User: The surface my minibinder covers is a largely hydrophobic stretch of helix, with neighbouring strands and loops, on an SRPBCC family protein from Bifidobacterium mongoliense.

Target: MHTPDVCRAPPVVDIKSPGTRDDRIKAMATHNDFSNGLPVDVPAATAWAALEHMEHWPPNLATVRSVEADADAANFSRSSAVSPTNSVVLKTGHRYLVRTSEGPVMHCRIAEVDTGTGLVHIEARLGPLRSCLLCSVEPTGPCACVLRRRQTYPGMIGRLFTLCFGRREGNETTAYLRAWADYARDLADRR

Starting binder: SDELEELFEIMLRYAAYDFRLEFRAAEDDEDADEEERRRRIERIVERRKRLDRRIIDLVEDLAN

In silico complex, binder last:
Amino acid sequence: MHTPDVCRAPPVVDIKSPGTRDDRIKAMATHNDFSNGLPVDVPAATAWAALEHMEHWPPNLATVRSVEADADAANFSRSSAVSPTNSVVLKTGHRYLVRTSEGPVMHCRIAEVDTGTGLVHIEARLGPLRSCLLCSVEPTGPCACVLRRRQTYPGMIGRLFTLCFGRREGNETTAYLRAWADYARDLADRR
Amino acid sequence: SDELEELFEIMLRYAAYDFRLEFRAAEDDEDADEEERRRRIERIVERRKRLDRRIIDLVEDLAN
Repeated sequence: MHTPDVCRAPPVVDIKSPGTRDDRIKAMATHNDFSNGLPVDVPAATAWAALEHMEHWPPNLATVRSVEADADAANFSRSSAVSPTNSVVLKTGHRYLVRTSEGPVMHCRIAEVDTGTGLVHIEARLGPLRSCLLCSVEPTGPCACVLRRRQTYPGMIGRLFTLCFGRREGNETTAYLRAWADYARDLADRR
Repeated sequence: SDELEELFEIMLRYAAYDFRLEFRAAEDDEDADEEERRRRIERIVERRKRLDRRIIDLVEDLAN
């Protein structure tokens, strides 16, 4: 089975000159794929640790009030420990909530964690709207790495959503990368 | 059609959410004077109106 190389390249770099209908279809698919990378001067392990604690990113994210474990879905008996143990666990199968500042709550599930390659796959939902999120940490030196974030909105519902909100979703991708990098730098400064 | 109705509602809610965030940011800009703040709010309102029309037009085109 051929895996489509639907969203690896940056949208700008993949703009092709020929073929009007095919180009428009690819442009629409590219618009429901929001990808960016950010080099940072921290060790890859530190950036990964920052990813493992994404509940600490919201102070640097204007659109997000909190990121918290979905204890209600997985562990009802632990609701009393929401404050100190409401941390996101970066493990396959764990669920968490992204509470936006004045809007919908995104229900997220960690679909795959590959610590060896520095890659996390997360699935998120808002009703019938699905989002697939890929985060990675690529080492470029002993104290340097590239943080990558790719968010896609699969299917027809995703394509329709991104036709109206694509610019906003691109800005959000960049904002998440910056919050991740800021926290990684905080961790690196603390040793 | 059920999926289109759900999508339409989600898009309208997301637009309302975006508007509130932008509106709050414009109101909270203490460095801007009142006229700059008013003009920024007017641009936000006009952008929201255009987005609402685009959402409606898109959903109608797909239903036909």

Expert: All structures and binding effects here are predictions from modelled interfaces, not measurements. The 64-residue binder lays two helices against that surface. Residues numbered 100 and above belong to the target; lower numbers are the binder's unless stated otherwise.

User: Ile10 rests on Leu126, Tyr14 lies against Phe161 and Phe165, and Arg20 grazes Glu102. Is I10W/Y14T/R20Y worth synthesizing for tighter binding?

Expert: No, it is predicted to bind worse, so the start remains the running best. No reliable pose emerges. Tryptophan may crowd the interface while threonine covers the phenylalanines poorly, but this step cannot separate the effects.

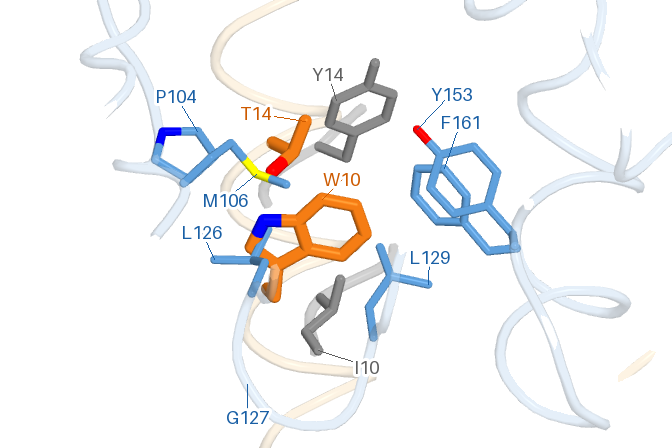
I10W and Y14T are overlaid on the earlier pose, with old side chains gray, new ones orange and target residues, including Leu126 and Phe161, blue. In every panel, a dashed line is a polar contact in that particular model; a bond that most other predictions lack is treated as absent in the text.

User: Y14G/E22Q/L51Y changes that same tyrosine, along with Glu22, which has no lasting contact, and Leu51, which meets Cys164. How would you characterise its impact on the bound state?

Expert: The bound state is predicted to be strongly destabilised, and its geometry is uncertain. Glycine removes a side chain and loosens helices, making it a plausible culprit, though not an isolated one.

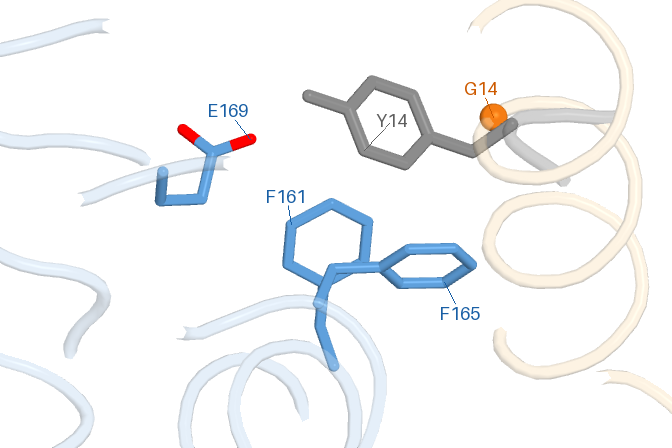
Y14G is overlaid on the earlier pose beside target Phe161, Phe165 and Glu169.

User: Leu62, near the end of the second helix, only brushes Leu160. If L62A were made, would binding suffer?

Expert: No, predicted binding actually improves greatly, making this the running best. Binder Ala62 settles against Leu160, and Tyr14 gains contact with Pro104. The small, helix-friendly side chain may let the binder seat more snugly.

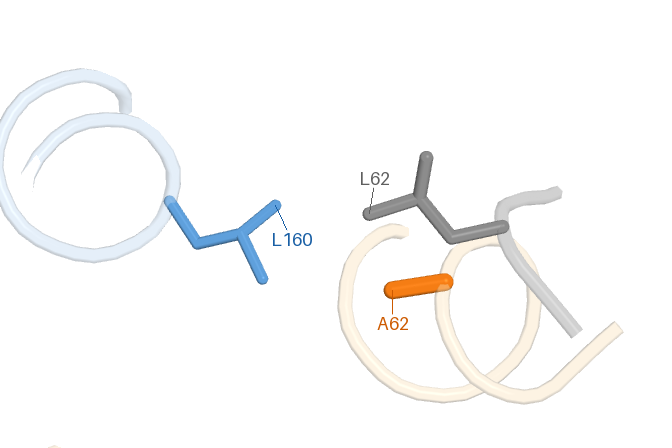
L62A is shown beside target Leu160.

User: With L62A carried forward, Arg54 hydrogen-bonds to the Leu163 backbone and leans on Cys164. Would R54Q help or hurt?

Expert: Neither, really, in the predictions, so it is not kept. Glutamine makes both interactions too, suggesting that they do not require a positive charge.

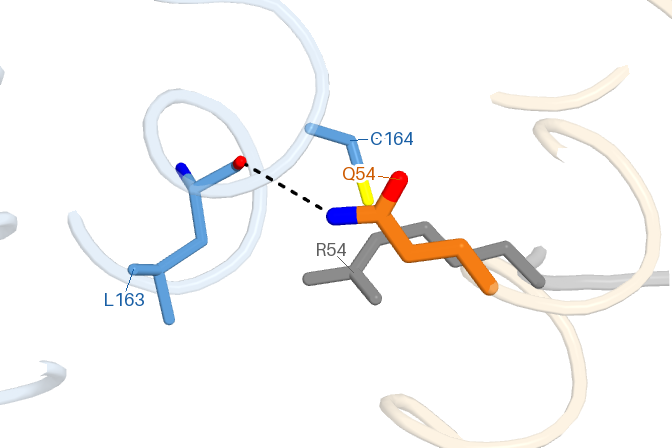
R54Q is shown with target Leu163 and Cys164.

User: Leu7, in the first helix, touches Ile157, Leu160 and Phe161. How does L7A alter recognition of the target?

Expert: Predicted recognition is essentially unchanged, and Leu7 stays. Alanine retains only Ile157, while Met11 trades Cys164 for Leu160, perhaps compensating for the missing bulk.

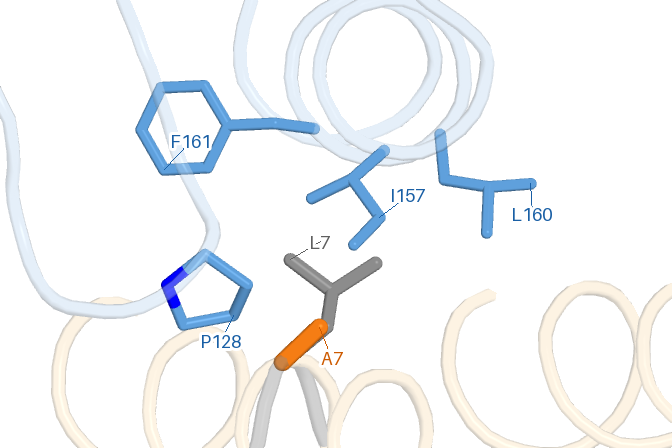
L7A appears among target Pro128, Ile157, Leu160 and Phe161.

User: Ile55, in the second helix, sits against Cys164 and Phe165. Does I55T make the binder bind better?

Expert: No, it is expected to bind worse. Threonine only skims Cys164 and loses Phe165, and Tyr14 leaves Pro104. A smaller, polar side chain probably suits this greasy patch poorly.

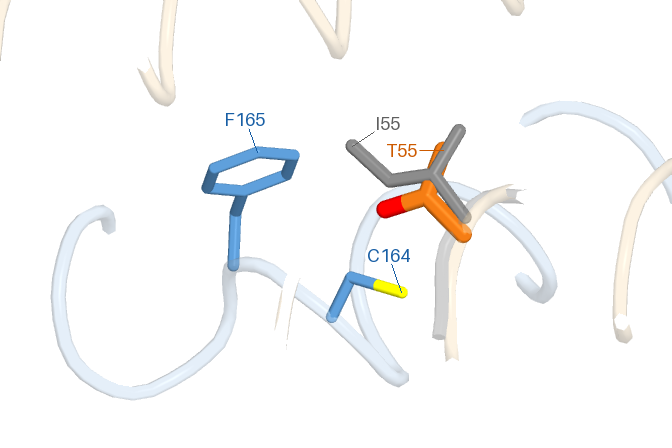
I55T is shown with target Cys164 and Phe165.

User: One turn further along, Leu58 rests on Leu163. Is L58I worth making for tighter binding?

Expert: Probably not; predicted binding looks unchanged, so Leu58 stays. Isoleucine keeps Leu163 and also reaches Leu160. The two side chains are alike in size and hydrophobicity, which may be why either serves.

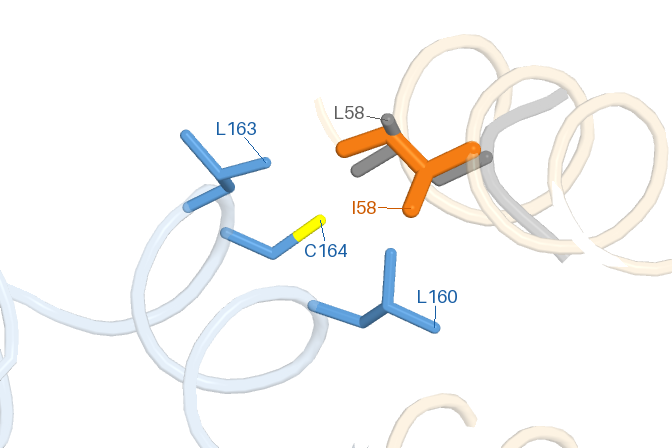
L58I is shown with target Leu160, Leu163 and Cys164.

User: Glu22, in the first helix, has no regular target partner. What does E22F do to the bound state?

Expert: The modelled bound state is destabilised. Phenylalanine finds no partner either. Tyr17 gains Arg168 and Arg24 forms a salt bridge with Glu102, so the contacts do not explain the decline.

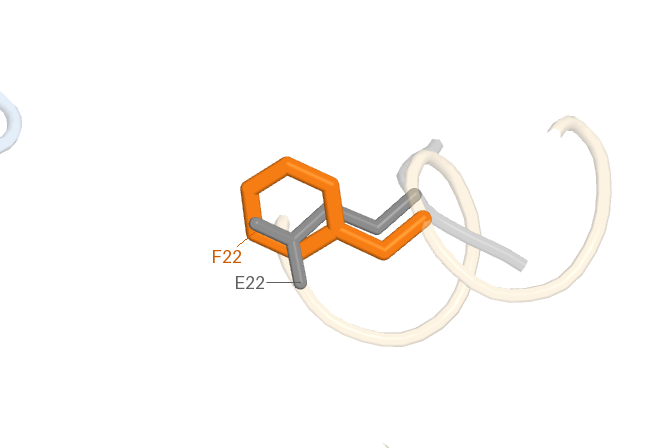
E22F is shown with no target residue near enough to draw.

User: Next door, Leu21 lightly touches the target's Thr63. Would binding suffer with L21F?

Expert: Yes, binding is predicted to suffer, even though the ring rests on the target's loop residues Ala62 and Thr63. Its rigid bulk may be awkward to accommodate, but the contacts alone give no clear reason.

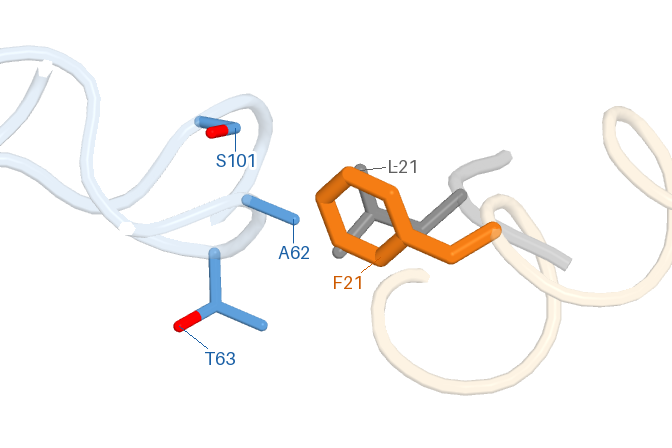
L21F appears beside target Ala62, Thr63 and Ser101.

User: Ala15 lies in the middle of the first helix, against Phe165. Would A15P help or hurt?

Expert: It is predicted to hurt badly, and no dependable pose is found. Proline lacks the backbone hydrogen that helical bonding needs, so it probably distorts the helix carrying much of the interface.

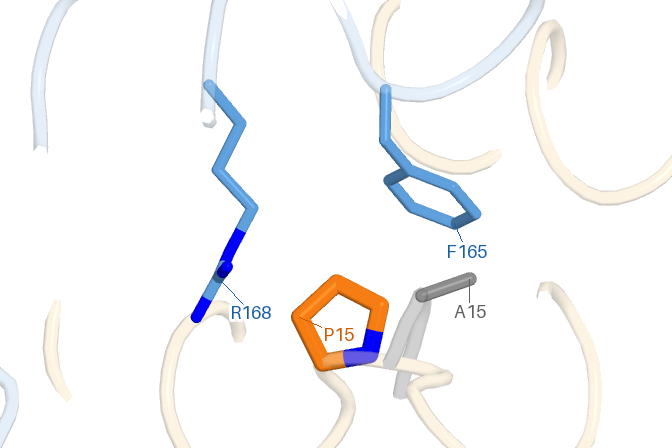
A15P is overlaid on the earlier pose near target Phe165 and Arg168.

User: Tyr17 hydrogen-bonds to the backbone of target Thr63 and covers Thr100, Glu102 and Gly103. How does Y17F alter recognition?

Expert: Predicted recognition improves, and Y17F joins L62A in the running best. Phe17 lies against all those residues without the hydrogen bond, while Ala15 eases off Phe165 and Leu51 off Cys164. The ring seems to be what matters; the hydroxyl's bond may not repay the cost of shedding water.

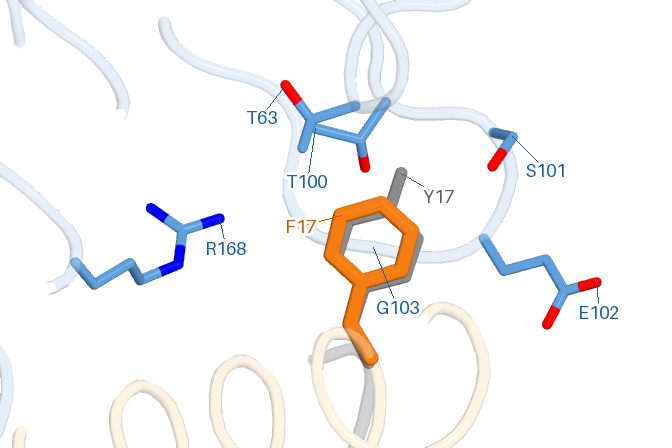
Y17F is shown with target Thr63, Thr100, Glu102 and Gly103.

User: Tyr14 now contacts Pro104, Phe161, Phe165 and Arg168, Ala15 grazes Phe165, and Leu21 meets target Thr63. Does Y14L/A15K/L21D improve binding?

Expert: No, predicted binding worsens sharply. Leu14 keeps both phenylalanines and adds Glu102 but loses Pro104 and Arg168. Lys15 merely brushes Phe165, Asp21 has no lasting contact, and Arg20 loses its salt bridge to Glu102. New charges beside a hydrophobic interface may be costly, though no single mutation can be blamed.

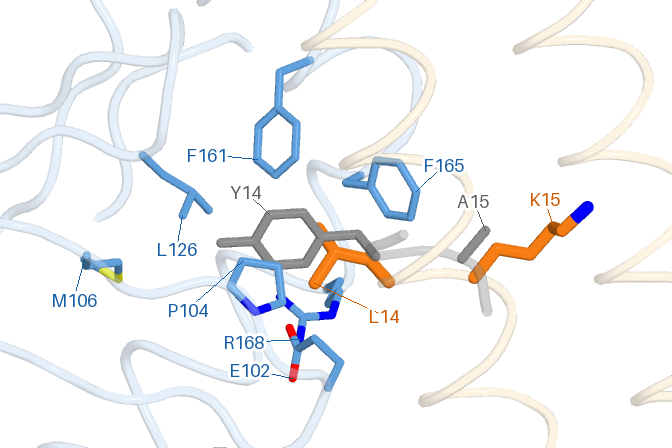
Y14L and A15K appear with target Glu102, Pro104, Phe161, Phe165 and Arg168.

User: Y14I/L21M/D28E starts from those same Tyr14 and Leu21 contacts, while Asp28 has no consistent one. Is it worth synthesizing for tighter binding?

Expert: Likely yes: computed binding goes up, and all three mutations enter the running best. Ile14 touches Glu102, Phe161, Phe165 and Arg168, and Leu51 regains Cys164. Neither Met21 nor Glu28 holds a contact, so isoleucine's hydrophobic fit is a plausible explanation, but it is not tested alone.

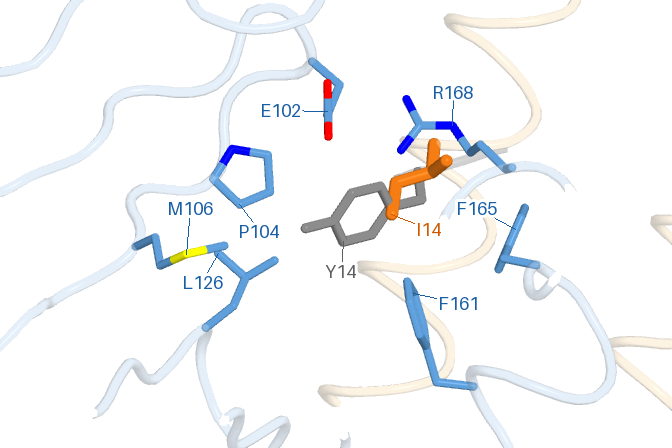
Y14I is shown with target Glu102, Phe161, Phe165 and Arg168.

User: Ile10 still rests on Leu126, in a target strand. How does I10S affect the bound state?

Expert: It is predicted to be far less stable. Ser10 meets Pro104 instead, Leu7 moves from Ile157 and Leu160 to Pro128 and Leu129, Glu6 loses Pro128, and Arg47 approaches the similarly charged Arg167. Removing a hydrophobic anchor apparently lets the binder slip.

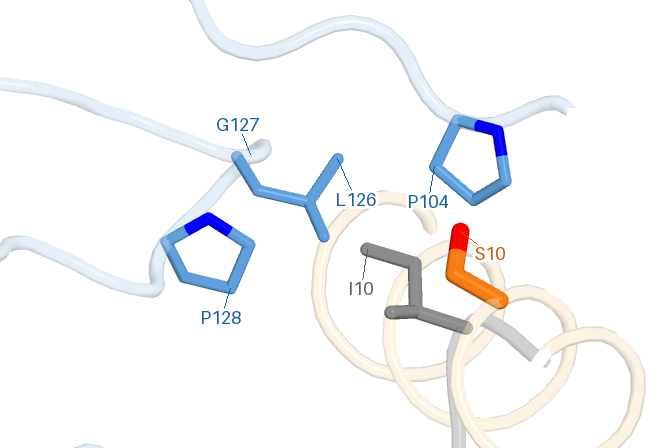
I10S appears near target Pro104, Leu126, Gly127 and Pro128.

User: Glu9 in the first helix, Asp31 in the loop and Glu35 in the second helix all lack stable target contacts. Would binding suffer with E9D/D31S/E35A?

Expert: No, it is expected to hold steady, and the running best stands. The replacements do not engage the target either, which probably explains the tolerance.

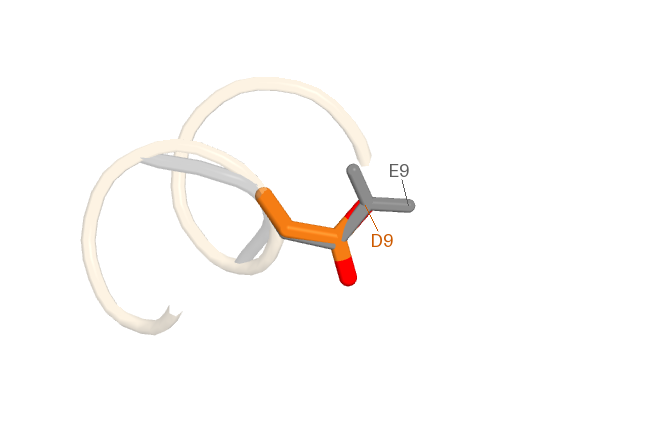
E9D is shown with no target residue within drawing range.

User: Arg38, in the second helix, also has no persistent contact. Would R38Q help or hurt?

Expert: Neither, according to the predictions, and the mutation is not adopted. Gln38 likewise stays off the target, so this charge seems dispensable.

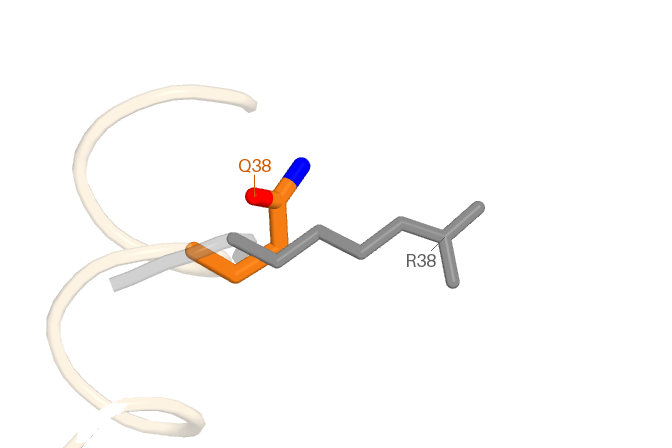
R38Q is shown without any nearby target residue.

User: Glu6 touches Pro128, Leu51 lies on Cys164 and Phe165, and Arg54 meets Cys164 and bonds to the Leu163 backbone. How does E6S/L51Q/R54E alter recognition?

Expert: Recognition is predicted to worsen. Ser6 keeps Pro128, but Gln51 and Glu54 only graze their hydrophobic partners and the hydrogen bond disappears, although Leu58 gains Leu160. A looser grip by the second helix is the likely cause, with individual contributions unresolved.

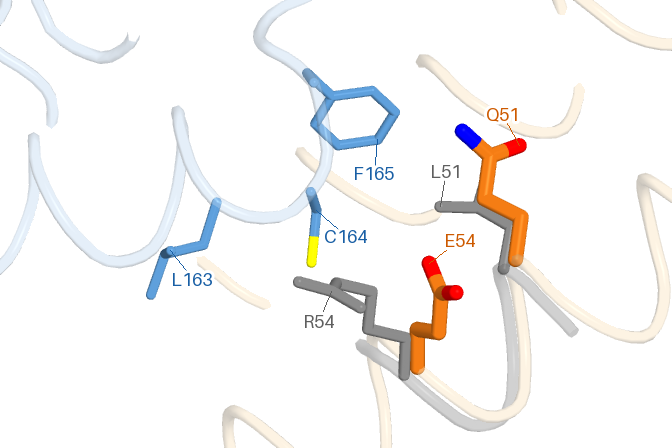
L51Q and R54E appear beside target Leu163, Cys164 and Phe165.

User: Which design is best overall?

Expert: It carries Y14I/Y17F/L21M/D28E/L62A, has a confidently modelled interface and is predicted to bind far better than the start.

Final binder: SDELEELFEIMLRIAAFDFRMEFRAAEEDEDADEEERRRRIERIVERRKRLDRRIIDLVEDAAN

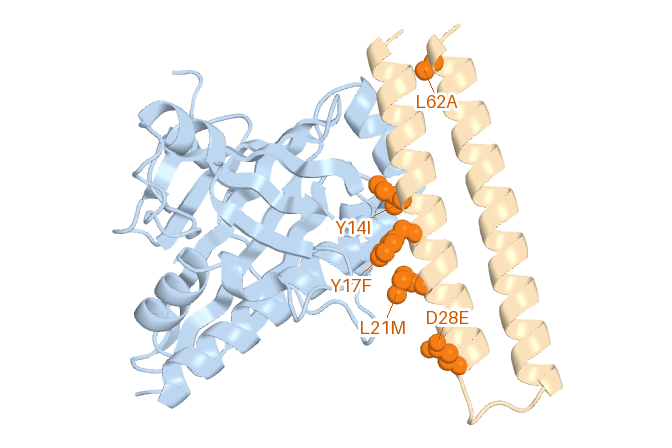
The whole complex shows the target in pale blue, the binder in pale orange and the side chains changed from the start as orange spheres.

User: What does this target want from a binder?

Expert: The predictions favour hydrophobic cover for the target helix around Phe161, Cys164 and Phe165, supplied by binder Met11, Ile14, Leu51 and Ile55. They also favour a hydrophobic anchor like Ile10 on Leu126, phenylalanine at position 17 against the loops, and a small residue at binder position 62 beside Leu160. At the edges, Asp18 forms a salt bridge with Arg168, and either arginine or glutamine at position 54 can bond to the Leu163 backbone.

They disfavour small polar residues at positions 10 and 55, phenylalanine at 21 or 22, and proline, and probably glycine, in the middle of the first helix.